Researcher: The site on this YCII-related domain-containing protein from Pseudomonadota mixes oily side chains with charged ones, mostly on helices. How does a nanobody cover the former without burying the latter unpaired?

The target sequence is: MKFYLCKYIPPRADFLASMTGDEREWMRQHGAFLDELLDRGLIVAHGPVMDPGGGYGLSLYRIADDQDIQAITSQDPIVRNGAGHYEHHPMLHLSVHG

The starting nanobody is: EVQLLESGGGEVQPGGSLRLSCAASGFTFSIYFMSWYRQAPGKQREWVSEILLLDIAVYAESVKGRFTISRDNAKNTLYLQMSSLRAEDTAVYYCAKPGRPYGFGNIDHWGQGTLVTVKP

In silico complex, binder last:
Amino acid sequence: MKFYLCKYIPPRADFLASMTGDEREWMRQHGAFLDELLDRGLIVAHGPVMDPGGGYGLSLYRIADDQDIQAITSQDPIVRNGAGHYEHHPMLHLSVHG
Amino acid sequence: EVQLLESGGGEVQPGGSLRLSCAASGFTFSIYFMSWYRQAPGKQREWVSEILLLDIAVYAESVKGRFTISRDNAKNTLYLQMSSLRAEDTAVYYCAKPGRPYGFGNIDHWGQGTLVTVKP
């Protein structure tokens, strides 16, 4: 198993405040994408992070050694529609409760 | 059980105003992004507006500047103030709750809807 901290970075700092209707629909699809990965056990947690820079989406991955993290996150509908990008940070270990 | 009960729909002349309400119960209202959707006869249900935490609001382009979404967490109530109404705003309006708190996602509960009719 290998672990990643992934950050979904919105396309601009005021994204939530300036979001178009299309972008909001893509955010809904983005949330559904992460929920599906959570249900399949590829991510162990996900959630939005508030920060002064406009926020980002956090997701913690636990995937098989033969899986490609970039191939997974590139399928996120919001990235496919050109709104934002992912950062992928390899983790040495991920401890979870239970 | 989750319940969403819309009210405030009715008949109005073009250029008029209406205020919709949605009384919510059965969940912790204050931690969910809440939405309004609408469905015109013969059309698919479409997203209208969503209110996030900290009173951040998002609107479909077709209603931006005319509609205002708000919430009262103490009363577990979602509102939609509609102004400058047009014939194309005629629809059944639905209050909607996503499946998870603090995030965008698929809707898991819908209200029964309230009809808004803008006369030609």

Modeller: We can compare mutants, each built on the running best and judged against it. All structures and binding outcomes here are computed, not measured. Numbering is sequential along each chain rather than by an antibody scheme, and residues belong to the nanobody unless marked as the target's.

Researcher: What does V58->W do in CDR2?

Modeller: Computed binding goes down sharply. Valine rests against target M19 and R24, while the tryptophan mutant has no reliable placement. The large indole probably needs more room than this spot offers.

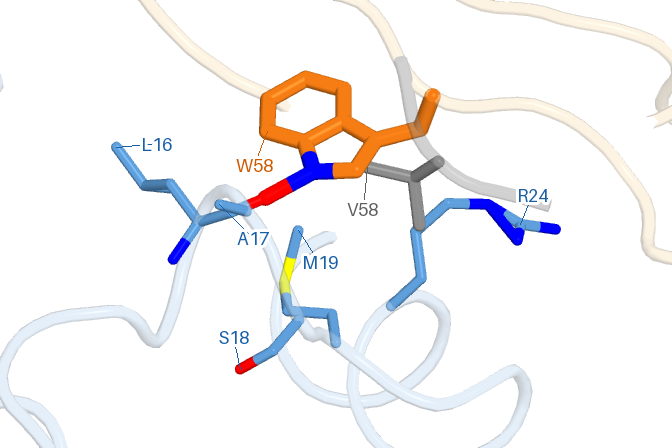
V58->W near target L16, A17, S18, M19 and R24, with the old side chain gray, the new one orange and target residues blue. Dashes in these pictures mark polar contacts in a single prediction; a bond that most other predictions lack is treated as absent in the text.

Researcher: And V58->I + N106->E, in CDR2 and CDR3?

Modeller: That mutant is less likely to bind, by the model. V58 lies against target M19 and R24, and N106 hydrogen-bonds to target R28. Glutamate could in principle pair with that arginine, but the new complex is uncertain, and neither substitution can be blamed alone.

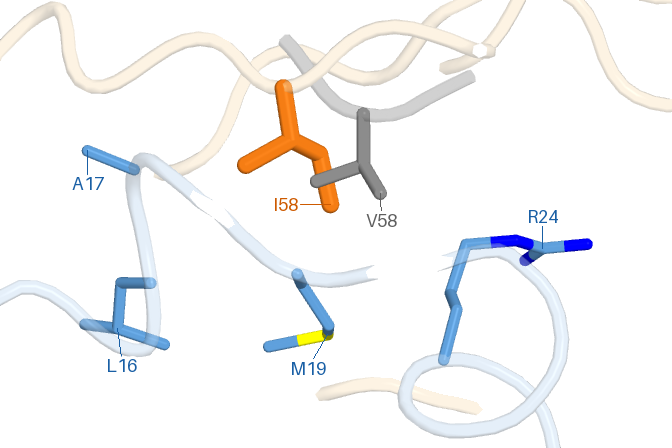
V58->I beside target L16, A17, M19 and R24.

Researcher: What about L53->F in CDR2?

Modeller: Computed binding goes up, and this becomes the running best. Leucine has no consistent partner, whereas phenylalanine meets target L16. Its ring plausibly reaches nonpolar surface that leucine misses.

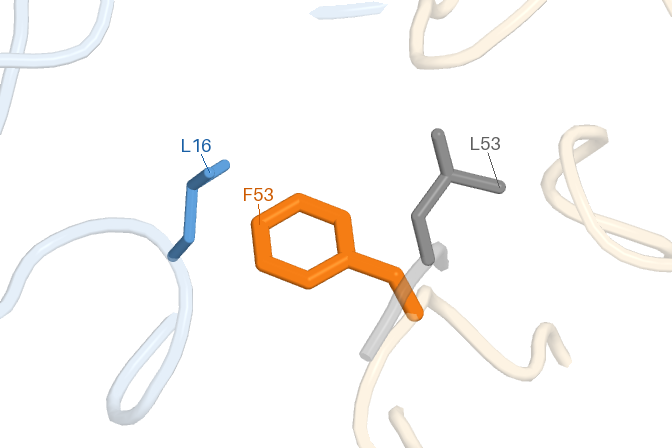
L53->F with target L16.

Researcher: With F53 kept, how does E50->W + N106->Q fare?

Modeller: It is far less likely to bind, by the model. E50 in CDR2 forms a salt bridge with target R24, and N106 hydrogen-bonds to target R28; the mutant finds no convincing position. Replacing an arginine's charge partner with a bulky neutral ring is a plausible cause, though the substitutions are not separated.

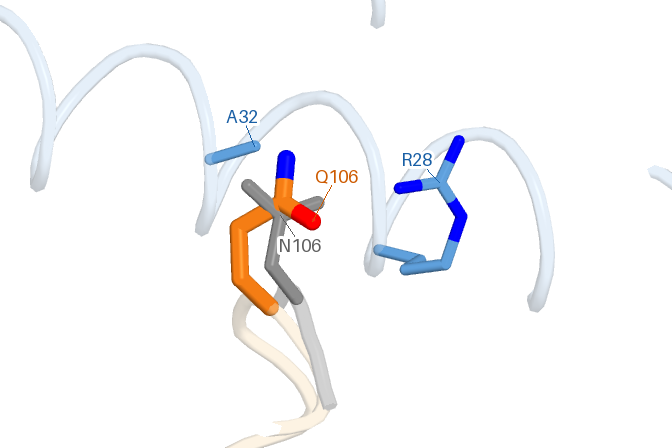
N106->Q near target R28 and A32, with the mutant laid onto the earlier design's pose.

Researcher: What happens with P98->Q in CDR3?

Modeller: Computed binding drops steeply. Proline makes no lasting target contact, and glutamine only grazes target R24. Meanwhile V58 loses that arginine and F53 picks up target M50. Proline restricts the backbone, so it may serve to hold the loop in shape.

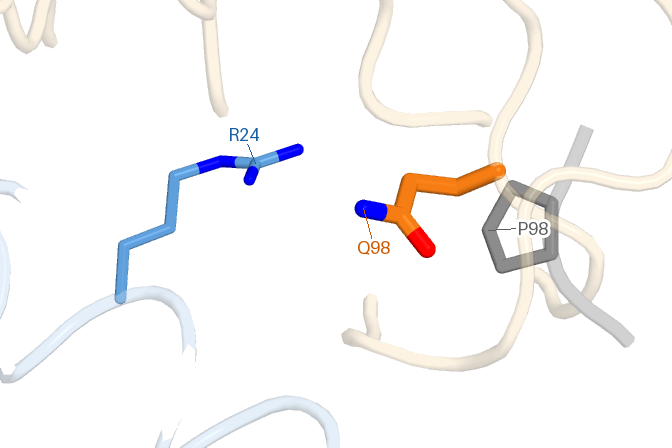
P98->Q with target R24.

Researcher: How about V58->M + F104->Y?

Modeller: The pair sends computed binding far down. V58 contacts target M19 and R24, and F104 in CDR3 nestles among target L16, M19 and M27. No trustworthy complex emerges for the mutant. A hydroxyl in that oily patch could be costly, as could a longer side chain at 58.

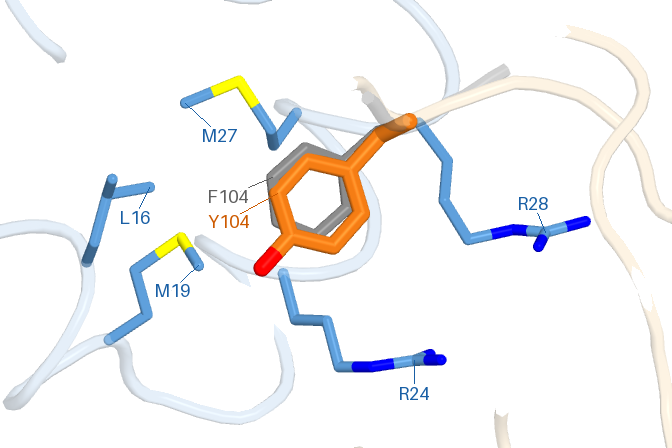
F104->Y among target L16, M19, R24, M27 and R28.

Researcher: And I56->T + V58->Y, both in CDR2?

Modeller: By the model, binding is much less likely. In the running best, I56 leans on target A17; threonine merely brushes target L16 and A17. Y58 keeps valine's contact with target M19 and trades target R24 for target L16, hydrogen-bonding to its backbone. Elsewhere, S35 loses its hydrogen bond to target R24, and framework W47 leaves target G21. The new contacts apparently fail to compensate.

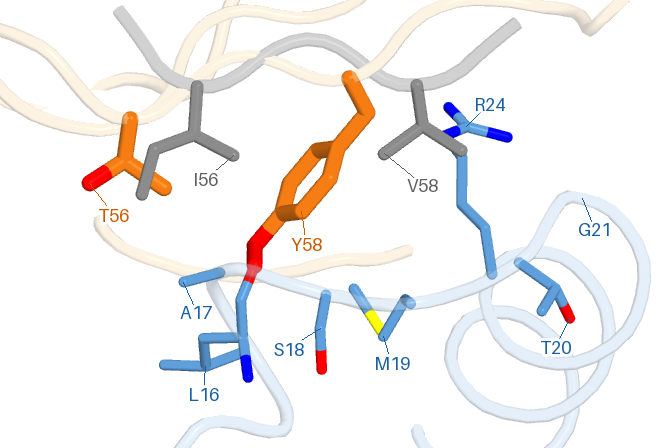
I56->T + V58->Y with target L16, A17, S18, M19, T20, G21 and R24.

Researcher: What comes of S35->F + Y102->D, in CDR1 and CDR3?

Modeller: A large fall in computed binding. S35 hydrogen-bonds to target R24 and Y102 skims target P48, but the mutant cannot be placed with confidence. Phenylalanine might crowd the arginine, or aspartate might unsettle CDR3; this pair cannot tell us which.

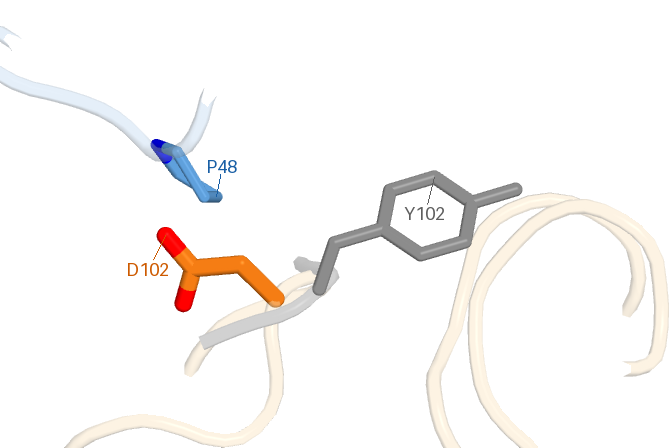
Y102->D with target P48.

Researcher: What does I56->W do?

Modeller: It makes binding more likely, by the model, so W56 joins F53 in the running best. Isoleucine covers target A17, while tryptophan spans both target L16 and A17. Framework Y37 also gains a hydrogen bond to target R24, and V58 reaches target T20. The broad ring seems to suit this nonpolar stretch of helix.

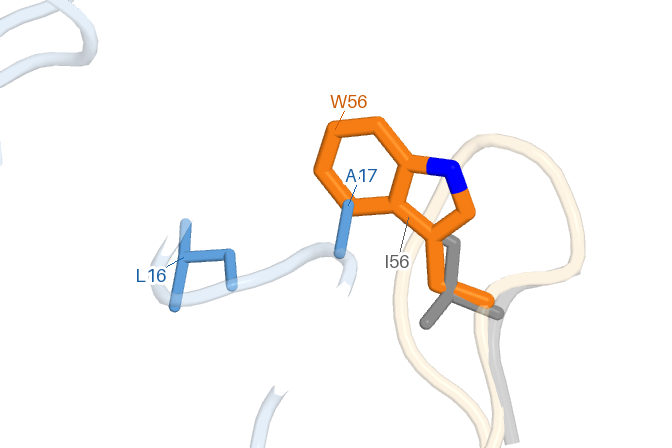
I56->W beside target L16 and A17.

Researcher: And L52->E, in the same loop?

Modeller: Computed binding goes down heavily. Leucine sits against target L16, and with glutamate the binding arrangement is unresolved. The likely cost is stripping water from a charge beside a hydrocarbon side chain.

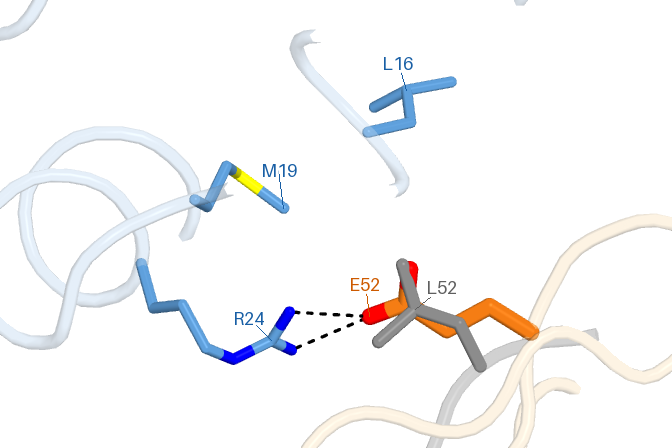
L52->E near target L16, M19 and R24.

Researcher: How does V58->Y behave by itself?

Modeller: This mutant is much less likely to bind, by the model. Valine now touches target T20 and R24. Tyrosine touches target M19 and R24 and hydrogen-bonds to the backbone of target L16, but L52 loses target L16 and F104 loses target R24. Every mutant that enlarges 58 fares worse, suggesting that bulk here disturbs its neighbours.

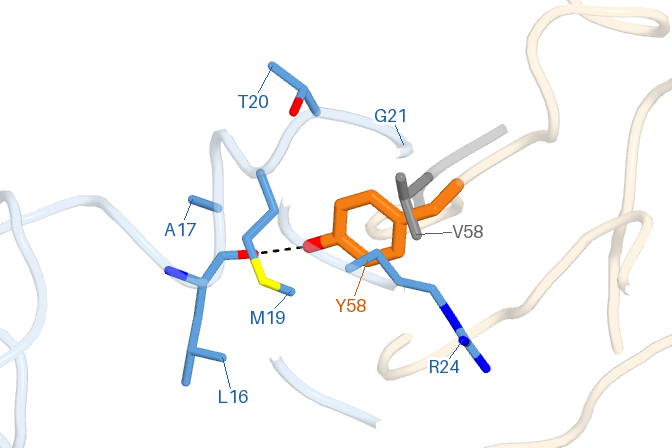
V58->Y with target L16, A17, M19, T20, G21 and R24.

Researcher: What about Y102->T?

Modeller: Computed binding falls a long way. Threonine actually sits more firmly on target P48 than tyrosine does, and F53 reaches that proline too. However, the nanobody shifts, parting Y37 from target R24, W47 from target G21 and W56 from target A17. Tyrosine may help set the overall orientation despite its light contact.

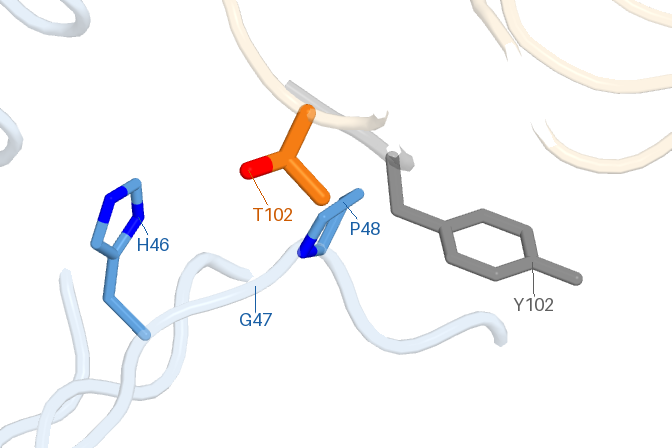
Y102->T near target H46, G47 and P48, with the old binder laid onto the new pose.

Researcher: And W56->I + Y102->L?

Modeller: Binding becomes far less likely, by the model. The rings that cover target L16 and A17 and graze target P48 are both gone, and no dependable pose remains. The earlier single substitutions at these positions suggest that both losses could contribute.

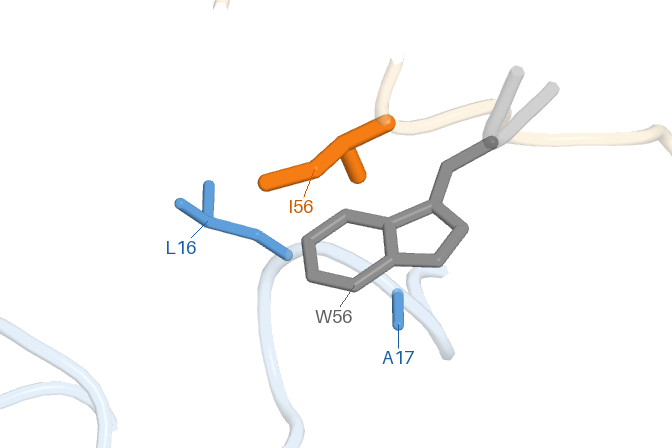
W56->I beside target L16 and A17.

Researcher: How does R100->Y in CDR3 turn out?

Modeller: Computed binding is sharply down. Arginine lies along target D35 and forms a salt bridge with it; with tyrosine, the nanobody's position is uncertain. A neutral phenol cannot replace that charge pairing, which probably explains the loss.

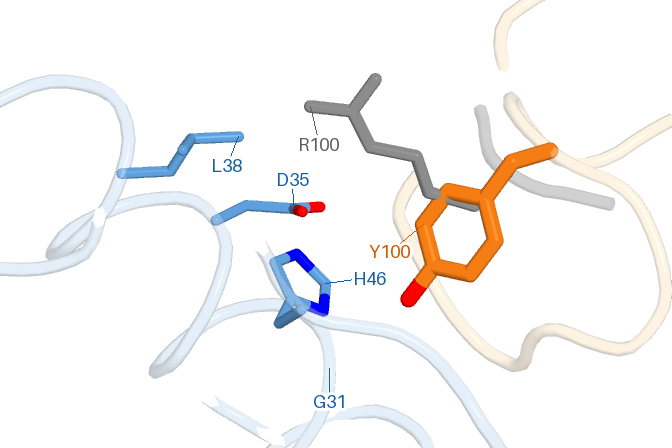
R100->Y with target G31, D35, L38 and H46.

Researcher: What does N106->Y do?

Modeller: Computed binding stays about level, and the running best keeps N106. Its hydrogen bond to target R28 gives way to a faint contact between tyrosine and target D35, so that bond appears dispensable.

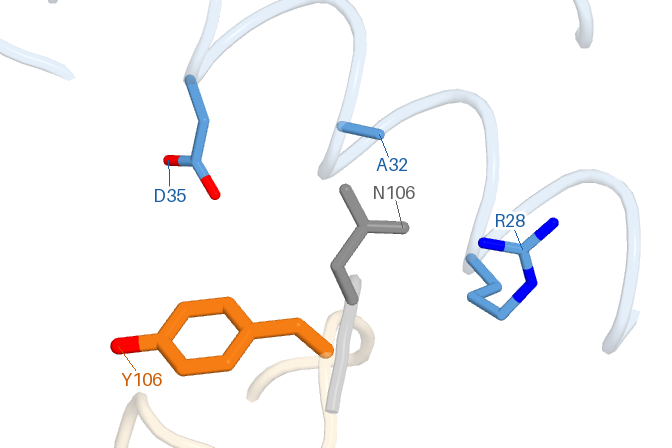
N106->Y near target R28, A32 and D35.

Researcher: And E50->D + G99->K, in CDR2 and CDR3?

Modeller: Computed binding rises, and both substitutions enter the running best. The shorter aspartate keeps the salt bridge to target R24 and also fits against that residue. Lysine just reaches target D35, where glycine has no regular contact. F104 gains target R28 but loses target L16, V58 leaves target T20, and N106 loses its hydrogen bond to target R28. A snugger salt bridge or extra positive charge near target D35 could help, but neither is tested alone.

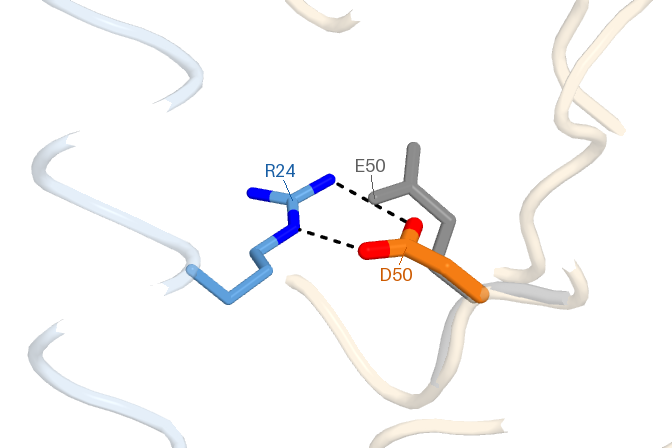
E50->D with target R24.

Researcher: Which design is best overall?

Modeller: The one carrying E50->D + L53->F + I56->W + G99->K. By the model, it is far more likely to bind than the start, and its interface is predicted with confidence.

Its sequence is: EVQLLESGGGEVQPGGSLRLSCAASGFTFSIYFMSWYRQAPGKQREWVSDILFLDWAVYAESVKGRFTISRDNAKNTLYLQMSSLRAEDTAVYYCAKPKRPYGFGNIDHWGQGTLVTVKP

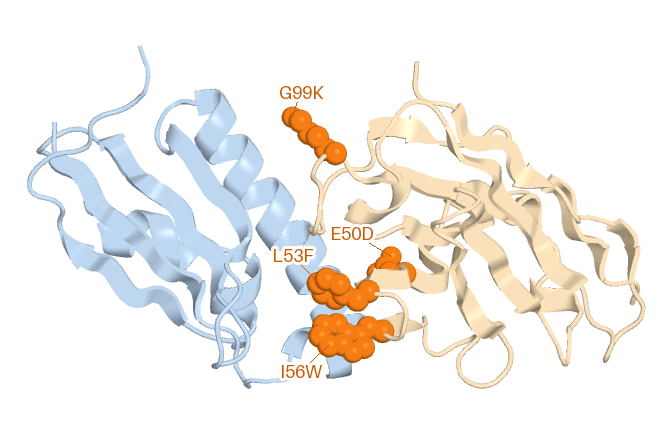
The whole final complex, with the target pale blue, the binder pale orange and side chains that differ from the start as orange spheres.

Researcher: So what does this target want from a binder?

Modeller: The predictions favor paired charges beside a well-covered oily patch. Target R24 takes an acid at 50, aspartate in the best design, with a hydrogen bond from Y37 and W47, V58 and F104 around it. Target D35 takes arginine at 100. Target L16 and A17 suit nonpolar cover from leucine at 52 and aromatic rings at 53 and 56, while F104 also spans target M19, M27 and R28.

They also favor keeping P98 and Y102, despite their sparse contacts, whereas 106 tolerates tyrosine. They argue against enlarging V58, putting an acid at 52 or giving up either salt bridge, although the evidence at 50 comes from paired substitutions.